Supplementary note: substitution rounds for a nanobody against a MarR family transcriptional regulator from Novosphingobium

A single arginine, set among alanines and glutamates on the target's helices, is the most distinctive feature of this binding site. It offers a positive charge to a surface that is otherwise largely small and nonpolar, with glutamates around it. The target is a MarR family transcriptional regulator from Novosphingobium, and the binder is a nanobody. All structures and binding effects described here are computed estimates, and only experiments could confirm them.

Target sequence: MGKAGRAAGRFEVVMDNPFLNFPGYLLRRAASARLAQLAQYLEPLGVGVSEASILVLIGHNPGISQAECGRMLSIQRPNLNPVIHRFINRGLLVTTKGVGRVQCLRLSEEGSALVAQIEAVFAAQEERIYAAVPEHLRDDLVPVLRALWCP

Starting nanobody sequence: QVQLQESGGGLVQAGGSLRLSCAASGNTDNILLMGWYRQAPGKEREFVASIAEGGSTVYADSVKGRFTISRDNAKNTVYLQMNSLKPEDTAVYYCAVLQIPSSPSGSAGLYWGQGTQVTVSS

Co-folded model of the target and the binder:
Amino acid sequence: MGKAGRAAGRFEVVMDNPFLNFPGYLLRRAASARLAQLAQYLEPLGVGVSEASILVLIGHNPGISQAECGRMLSIQRPNLNPVIHRFINRGLLVTTKGVGRVQCLRLSEEGSALVAQIEAVFAAQEERIYAAVPEHLRDDLVPVLRALWCP
Amino acid sequence: QVQLQESGGGLVQAGGSLRLSCAASGNTDNILLMGWYRQAPGKEREFVASIAEGGSTVYADSVKGRFTISRDNAKNTVYLQMNSLKPEDTAVYYCAVLQIPSSPSGSAGLYWGQGTQVTVSS
Repeated sequence: MGKAGRAAGRFEVVMDNPFLNFPGYLLRRAASARLAQLAQYLEPLGVGVSEASILVLIGHNPGISQAECGRMLSIQRPNLNPVIHRFINRGLLVTTKGVGRVQCLRLSEEGSALVAQIEAVFAAQEERIYAAVPEHLRDDLVPVLRALWCP
Repeated sequence: QVQLQESGGGLVQAGGSLRLSCAASGNTDNILLMGWYRQAPGKEREFVASIAEGGSTVYADSVKGRFTISRDNAKNTVYLQMNSLKPEDTAVYYCAVLQIPSSPSGSAGLYWGQGTQVTVSS
């Protein structure tokens, strides 16, 4: 290699990723990676991320209607109904009649136990998120993320 | 495989205290959560408490304020301090860990100890 004087080392095609310093790109990649990891953590509990979120929401809002639950999570009724029925069949939810034909939801004792486990997984994931953030930026993380979410 | 060994169970009068210990050995890499479950006769196993690697804790409502979970990461050991015990706390107590895989393609696993009996008499 008598020309150019390039170090003989690794001859790899270096791909220039022009997005590496774009916050929008990084946000999408970080969210996707953290959601995949959360799904993996929830696997032993037998729930997906969306299912886990539904149960936690109901636990924090006992007596919530199915319509309210759908609105809060932006889940359309045809997609939510099968999930709610599965939870009832698994003994995780208890239903009661509300005003008119409204069906109100709360956790059963078994559902409350599962939600406690889900919340433990969520807390552990949050610890890992913070651990990945440089210490001097940790107090800014939530304010920044909220600004991006609630313009 | 992670191996879990519970100790500290026994018979105690209502209002008394016990401290459970659980040591993890074997493959102890990447333990995300350590915790305790319990199973009373004729009932399903129920969650009691958990503690994450960084110290975050979650408790079942029935034990809040009476039980305290703690963790020694260097020893891979979790503890459950049980105060103000009631006859309703009588159960086999199981140690559990949620372990994430070292390989990206692997699955997280929930692993159990053999259990230790706690009996609270009136």

Residues are numbered sequentially along each chain. The distinctive arginine is target R128. In the starting model, binder E53 in CDR2 forms a salt bridge with it, while L32 and L33 in CDR1 cover target Y41, A120, V121 and A124. Binder G54, G55 and S56 hydrogen-bond to target E127, and CDR3 reaches target Q40, Y41 and P44. Each round below is compared with the current lead, which at the outset is this starting design.

Round 1 makes one substitution, S102->R, in CDR3. The old serine has no lasting contact with the target. The change is predicted to be advantageous, by a plain margin, and R102 enters the current lead. The new arginine has no lasting target contact either. Elsewhere, binder N30 gains a hydrogen bond to target R128, but the contacts do not show how R102 would bring this about, so the gain remains largely unexplained.

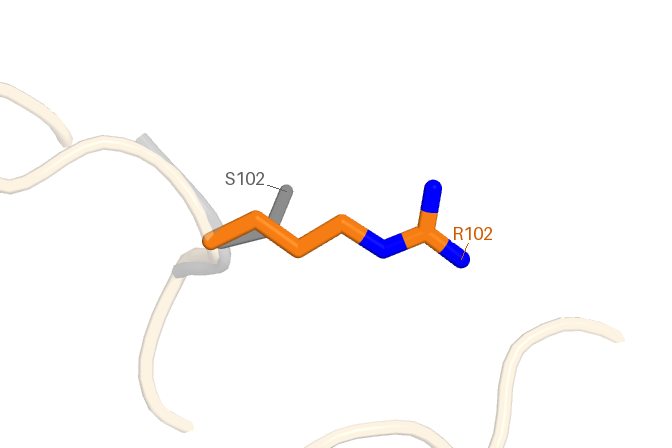
Close-up of S102->R, with the old side chain in gray and the new one in orange; target residues would be blue, but none is close enough to be drawn. Dashes in these pictures mark polar contacts in a single prediction; a bond that most other predictions lack is treated as absent in the text.

Round 2 combines S50->Y and A52->L in CDR2 with S103->N in CDR3. In the current lead, S50 only grazes target A120, A52 rests against target A124, and S103 lies at the edge of target Q40. The set is predicted to be strongly damaging, and the lead stands. The model no longer places the binder dependably, so no new contacts can be read. Y50 and L52 are much larger than the residues they replace, and crowding against the helix is a possible reason, though the three effects cannot be separated.

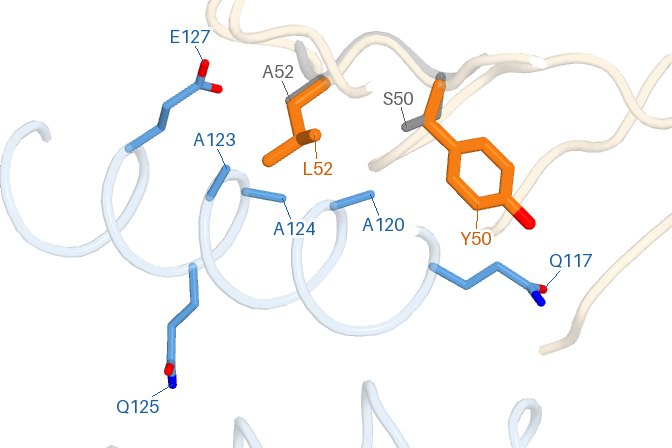
Close-up of S50->Y and A52->L, laid onto the earlier design's pose, near target Q117, A120, A124 and E127.

Round 3 pairs L32->K in CDR1 with S107->N in CDR3. L32 touches target Y41, A124 and R128; S107 has only a faint contact with target E43. The pair is expected to reduce affinity severely, and it is not carried forward. The binder shifts to a different pose, in which K32 meets target A120 and A124 but no longer Y41 or R128, and N107 has no lasting contact. A likely contributor is the positive charge of lysine, which suits neither the alanines nor a neighboring arginine.

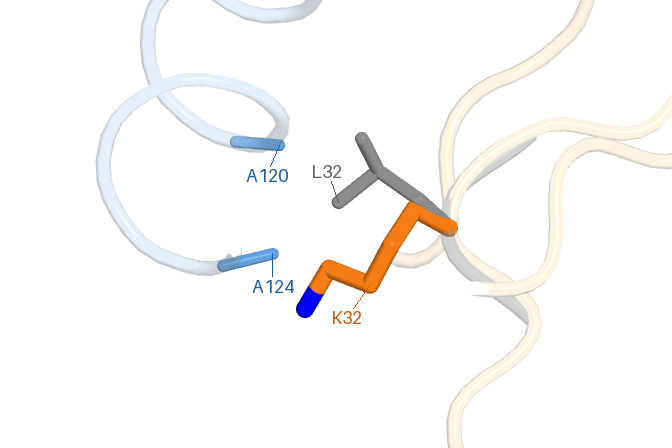
Close-up of L32->K, with the old binder laid onto the new pose, near target A120 and A124.

Round 4 tests A52->G alone. A52, in CDR2, rests its small side chain against target A124. The predicted effect is negative, and large, so alanine stays. G52 leaves A124 and only skims target E127, while binder L98 gains a contact with target P44. Glycine lacks the methyl group that met A124, which fits the direction of the change but hardly accounts for its size.

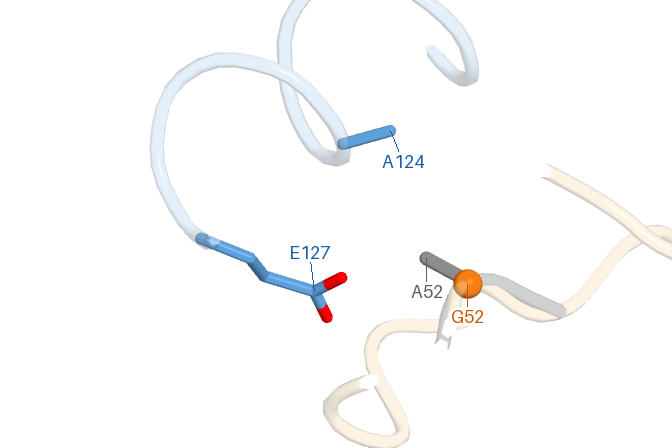
Close-up of A52->G near target A124 and E127.

Round 5 brings together L32->Y in CDR1 and I100->M and P101->Y in CDR3. L32 covers target Y41, A124 and R128, I100 lies against target Y41, and P101 against target Q40. Together they are predicted to bind far more weakly, and the lead is unchanged. No reliable pose emerges. The two tyrosines add both bulk and polarity to nonpolar positions, which may be part of the trouble, but nothing here isolates one substitution from another.

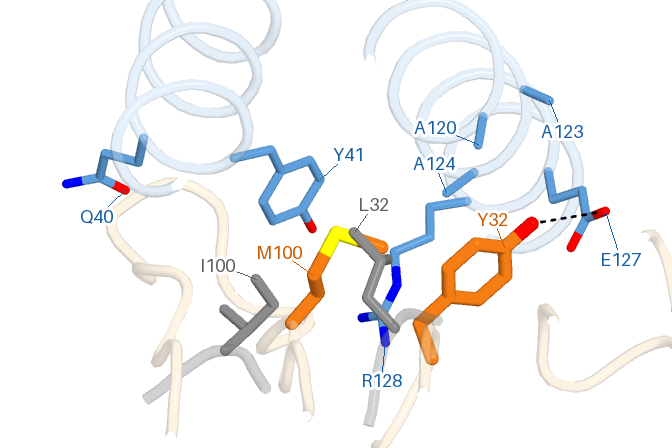
Close-up of L32->Y and I100->M near target Q40, Y41, A124 and R128.

Round 6 joins E53->D in CDR2 with I100->V and A108->S in CDR3. E53 holds the salt bridge with target R128, I100 touches target Y41, and A108 sits against target Q40 and P44. The trio is expected to enhance affinity, plainly, and all three become part of the current lead. D53 keeps the salt bridge, although it also comes near the like charge of target E127. V100 still meets Y41. S108 stays against P44, and its side chain hydrogen-bonds to the backbone of Q40; L98 also reaches P44. Against this, G55's backbone hydrogen bond and S56's side-chain hydrogen bond to E127 disappear. The new polar contact of S108 may help, but the credit cannot be divided.

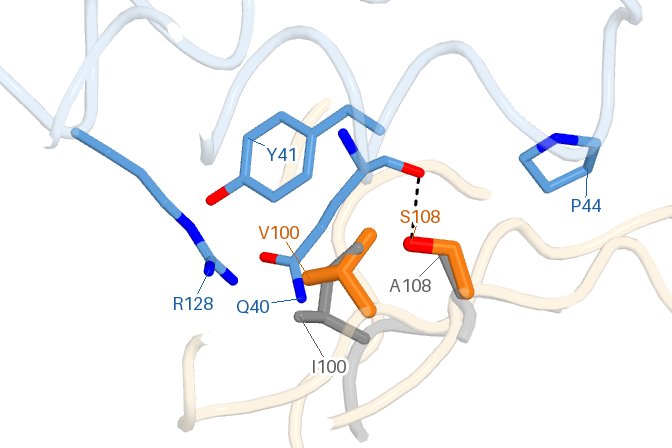
Close-up of A108->S and I100->V near target Q40, Y41, P44 and R128.

Round 7 couples S56->N in CDR2 with S103->F in CDR3. S56 contacts target E127 and hydrogen-bonds to it through its backbone; S103 makes a backbone hydrogen bond to target Q40. The combination is predicted to be very harmful, and both serines remain. The modelled complex loses its definition. Phenylalanine puts a large nonpolar ring where a small residue met a polar glutamine, a plausible source of strain, but the share due to N56 is unknown.

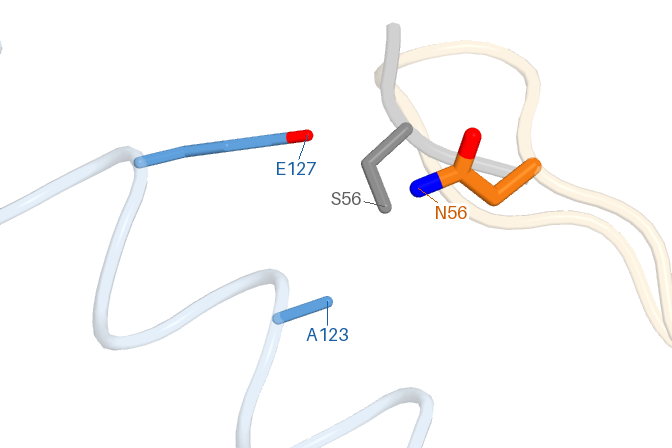
Close-up of S56->N near target A123 and E127.

Round 8 changes only L33->I, in CDR1. L33 lies against target A120, V121 and A124. Affinity is expected to fall steeply, and leucine is retained. I33 touches the same three residues, so its own contacts do not explain the loss. Elsewhere, L32 lets go of R128, and the backbone hydrogen bonds of S103 and P104 to Q40 vanish, while G55 regains one to E127 and V100 reaches Q40. Isoleucine has the same size as leucine but a different shape, so the fit here may be exacting.

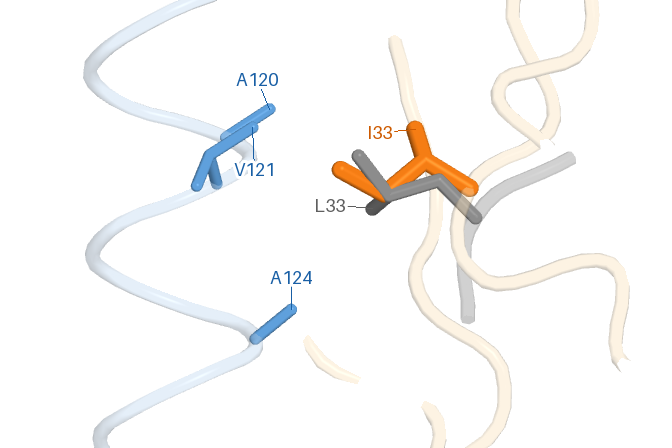
Close-up of L33->I near target A120, V121 and A124.

Round 9 sets L32->F in CDR1 beside A52->R in CDR2. L32 spans target Y41, A124 and R128, and A52 touches target A124. The pair is predicted to be severely damaging and is dropped. It has no trustworthy pose. R52 brings a long, positively charged side chain to a small contact in a site that already holds R128, which may be unfavorable; the part played by F32 is unresolved.

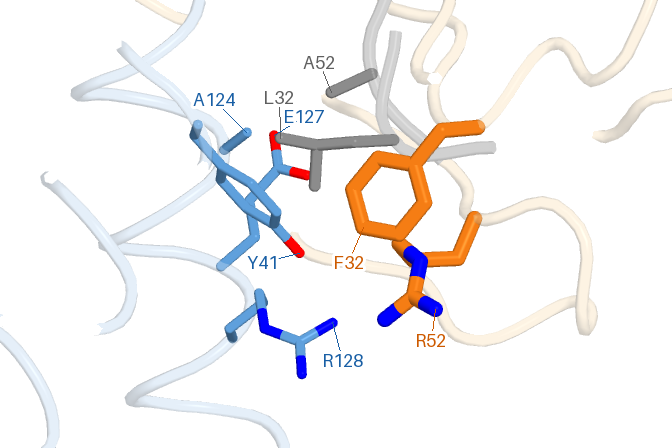
Close-up of L32->F and A52->R near target Y41, A124, E127 and R128.

Round 10 introduces two basic residues, L33->R in CDR1 and S56->K in CDR2. L33 covers target A120, V121 and A124, while S56 contacts target E127 and hydrogen-bonds to it through its backbone. The predicted effect is strongly negative, and the lead holds. The binder cannot be placed with confidence. K56 could in principle attract E127, but R33 sets a charge against a nonpolar patch, and that is the likelier problem.

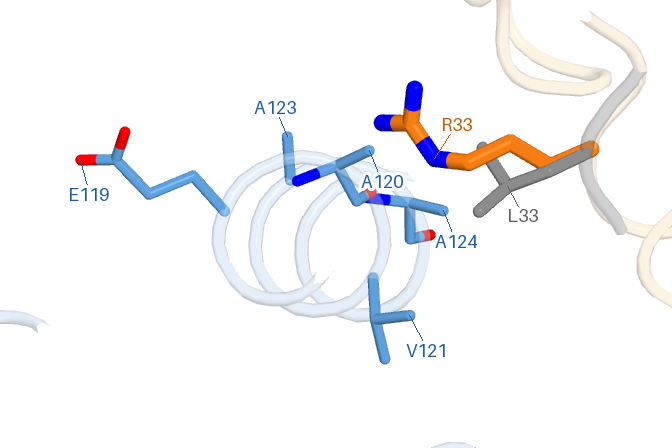
Close-up of L33->R, laid onto the earlier design's pose, near target A120, V121 and A124.

Round 11 consists of D53->E in CDR2 with V100->L and S107->P in CDR3. D53 pairs with target R128 and lies near E127, V100 touches target Y41, and S107 barely reaches target E43. These substitutions are predicted to bind much more weakly, and none is kept. The model settles on no clear arrangement. E53 keeps the acid's charge and was present in the starting design, so it is not an obvious culprit; proline, which stiffens the backbone, may disturb CDR3.

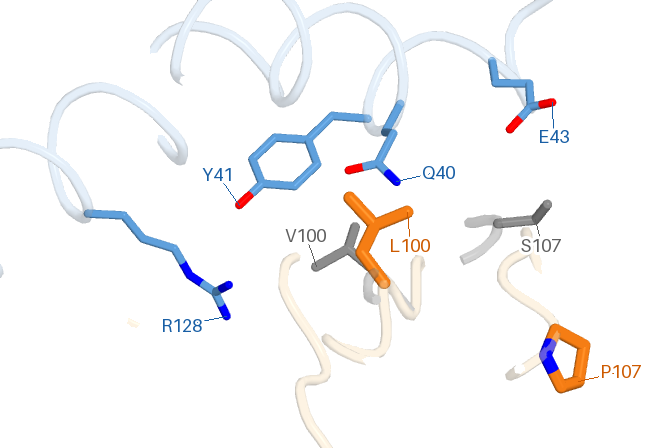
Close-up of V100->L and S107->P, laid onto the earlier design's pose, near target Q40, Y41, E43 and R128.

Round 12 places three aromatic residues at once: L32->F and L33->W in CDR1, and S50->W in CDR2. L32 meets target Y41, A124 and R128, L33 meets A120, V121 and A124, and S50 brushes A120. The trio is predicted to be highly damaging, and the lead does not change. No dependable interface forms. Such large side chains probably exceed the room beside the helix's small alanines.

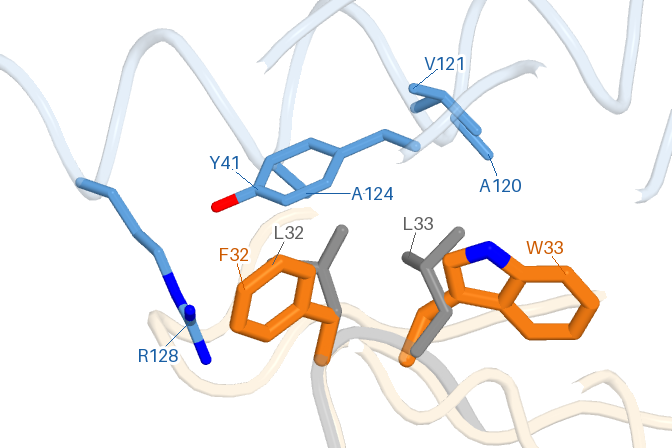
Close-up of L32->F and L33->W, laid onto the earlier design's pose, near target Y41, A120, V121, A124 and R128.

Round 13 alters two CDR2 serines, S50->Q and S56->R. S50 has a slight contact with target A120, and S56 holds target E127 by contact and a backbone hydrogen bond. Affinity is expected to drop heavily, and both serines stay. The pose changes: Q50's side chain hydrogen-bonds to the backbone of target A113 and to Q117, while R56 only grazes target E119. The new polar contacts apparently do not repay the loss of the hold on E127.

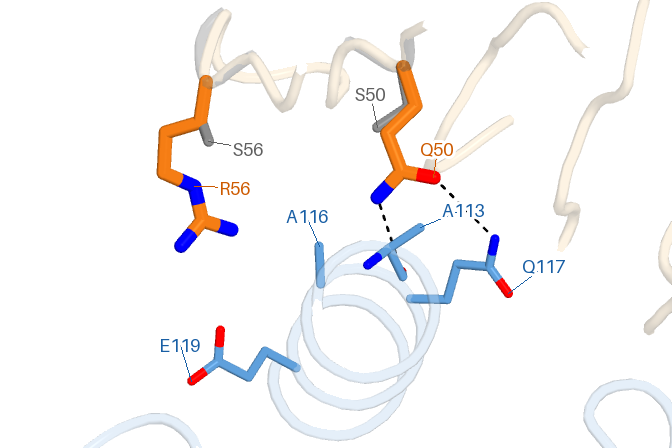
Close-up of S50->Q and S56->R, with the old binder laid onto the new pose, near target A113, Q117 and E119.

Round 14 pairs A52->G with G54->F, both in CDR2. A52 rests against target A124, and G54 gives a backbone hydrogen bond to target E127. The pair is predicted to be helpful, by a plain margin, and becomes the current lead. F54 gives up that hydrogen bond but spreads over target E127, R128 and A131. S56 regains its side-chain hydrogen bond to E127, D53 no longer crowds E127, and G52 touches A124 only lightly. Since A52->G alone fares badly in an earlier lead, the broad nonpolar contact of F54 is the likelier benefit, though G54->F is not tested by itself.

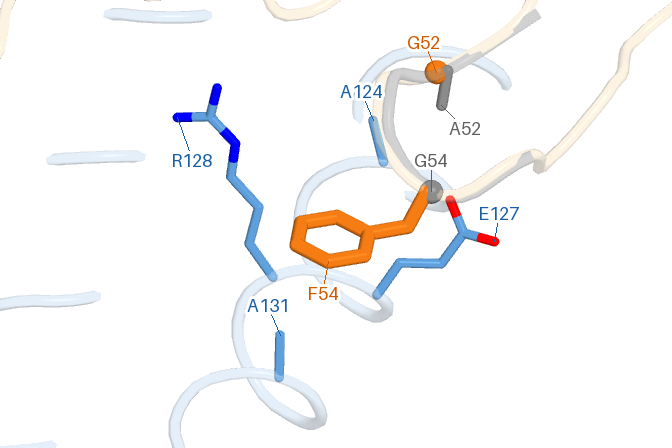
Close-up of G54->F and A52->G near target A124, E127, R128 and A131.

Round 15 applies N30->K in CDR1 and S50->I in CDR2. N30 hydrogen-bonds to target R128, and S50 lightly touches target A120. The two are predicted to be severely harmful together, and the lead survives intact. The complex has no well-defined model. K30 would bring a positive charge towards R128, so repulsion is a reasonable suspicion, with the effect of I50 left open.

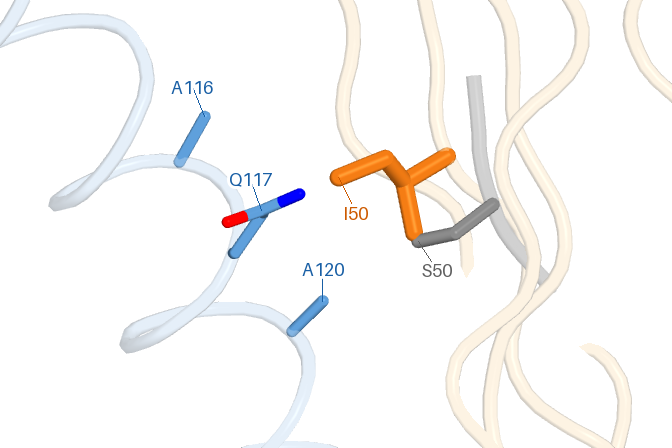
Close-up of S50->I near target A116, Q117 and A120.

Round 16 merges D53->E and F54->G in CDR2 with S107->P in CDR3. D53 forms the salt bridge with target R128, F54 covers target E127, R128 and A131, and S107 has a marginal contact with E43. Binding is predicted to weaken greatly, and the substitutions are discarded. E53 keeps the salt bridge, and G54 and G55 both make backbone hydrogen bonds to E127. Yet F54's broad contact is gone, F47 leaves Q117, and S103 and P104 lose their backbone hydrogen bonds to Q40. The missing aromatic surface probably matters, but P107 may contribute.

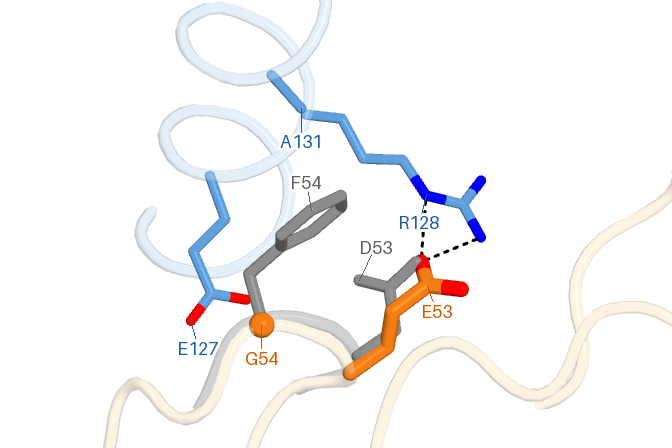
Close-up of F54->G and D53->E near target E127, R128 and A131.

Round 17 links L32->F in CDR1 with D53->Y in CDR2. L32 touches target Y41, A124 and R128, and D53 supplies the salt bridge to R128. The predicted effect is negative and large, so both old residues stay. The binder's position becomes uncertain. Tyrosine is uncharged at neutral pH and cannot replace the salt bridge, which offers one likely reason.

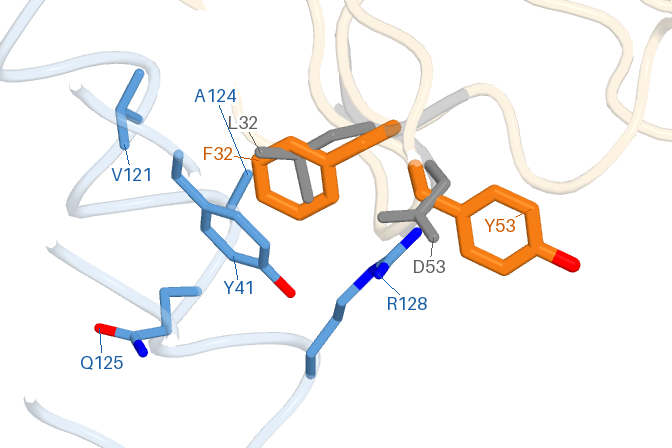
Close-up of L32->F and D53->Y, laid onto the earlier design's pose, near target Y41, A124 and R128.

Round 18 unites L32->R and L33->I in CDR1 with S105->F in CDR3. L32 meets target Y41, A124 and R128, L33 covers A120, V121 and A124, and S105 just touches Q40. The set is expected to reduce affinity drastically and is not adopted. It yields no convincing pose. R32 places a positive charge where leucine met R128, and I33 already fares badly alone, so either could contribute.

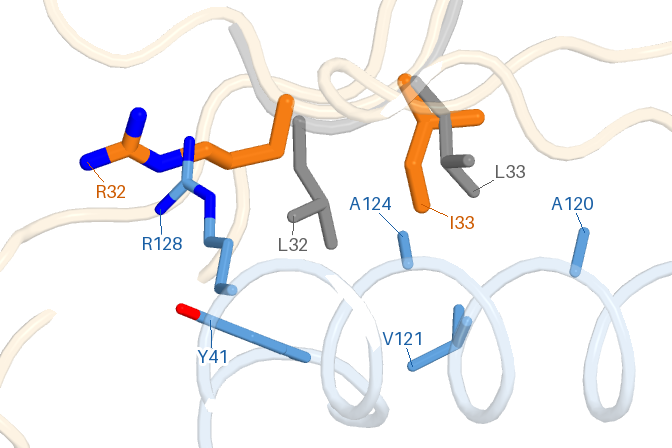
Close-up of L33->I and L32->R, laid onto the earlier design's pose, near target Y41, A120, V121, A124 and R128.

The overall best is therefore the lead from round 14, which carries A52->G, E53->D, G54->F, I100->V, S102->R and A108->S. It is predicted to bind far more tightly than the starting design, with a confidently modelled interface.

Final nanobody sequence: QVQLQESGGGLVQAGGSLRLSCAASGNTDNILLMGWYRQAPGKEREFVASIGDFGSTVYADSVKGRFTISRDNAKNTVYLQMNSLKPEDTAVYYCAVLQVPRSPSGSSGLYWGQGTQVTVSS

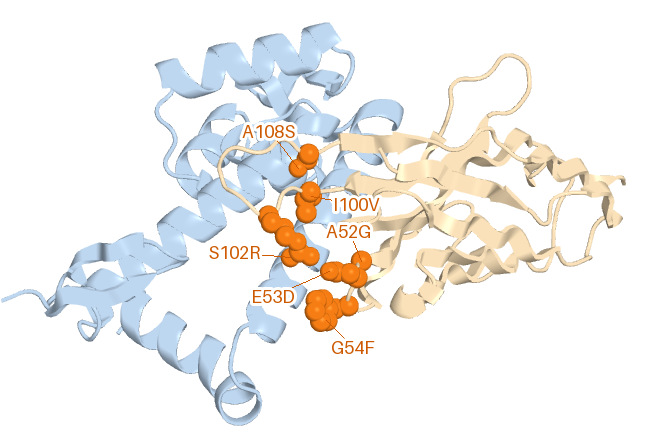
The whole final complex, with the target in pale blue, the binder in pale orange and the side chains that differ from the start as orange spheres.

For this target, the predictions favor a nonpolar CDR1 core, with leucine at binder positions 32 and 33 against target Y41, A120, V121 and A124. At 33 even isoleucine is predicted to be damaging on its own; at 32, lysine, arginine, tyrosine and phenylalanine all appear in failing sets, though never alone. Position 53 wants an acid to pair with target R128, and N30 adds a hydrogen bond to the same arginine. Position 54 appears to favor a broad aromatic side chain over E127, R128 and A131, in company with glycine at 52. Small serines serve best so far at 50 and 56, the latter holding E127. In CDR3, valine at 100 meets Y41, serine at 108 joins Q40 and P44, and the backbones of S103, P104 and G106 hydrogen-bond to Q40. What the predictions advise against is added positive charge near R128 or the alanine patch, bulk at position 50, and, more tentatively, proline at 107, since it is tried only in company.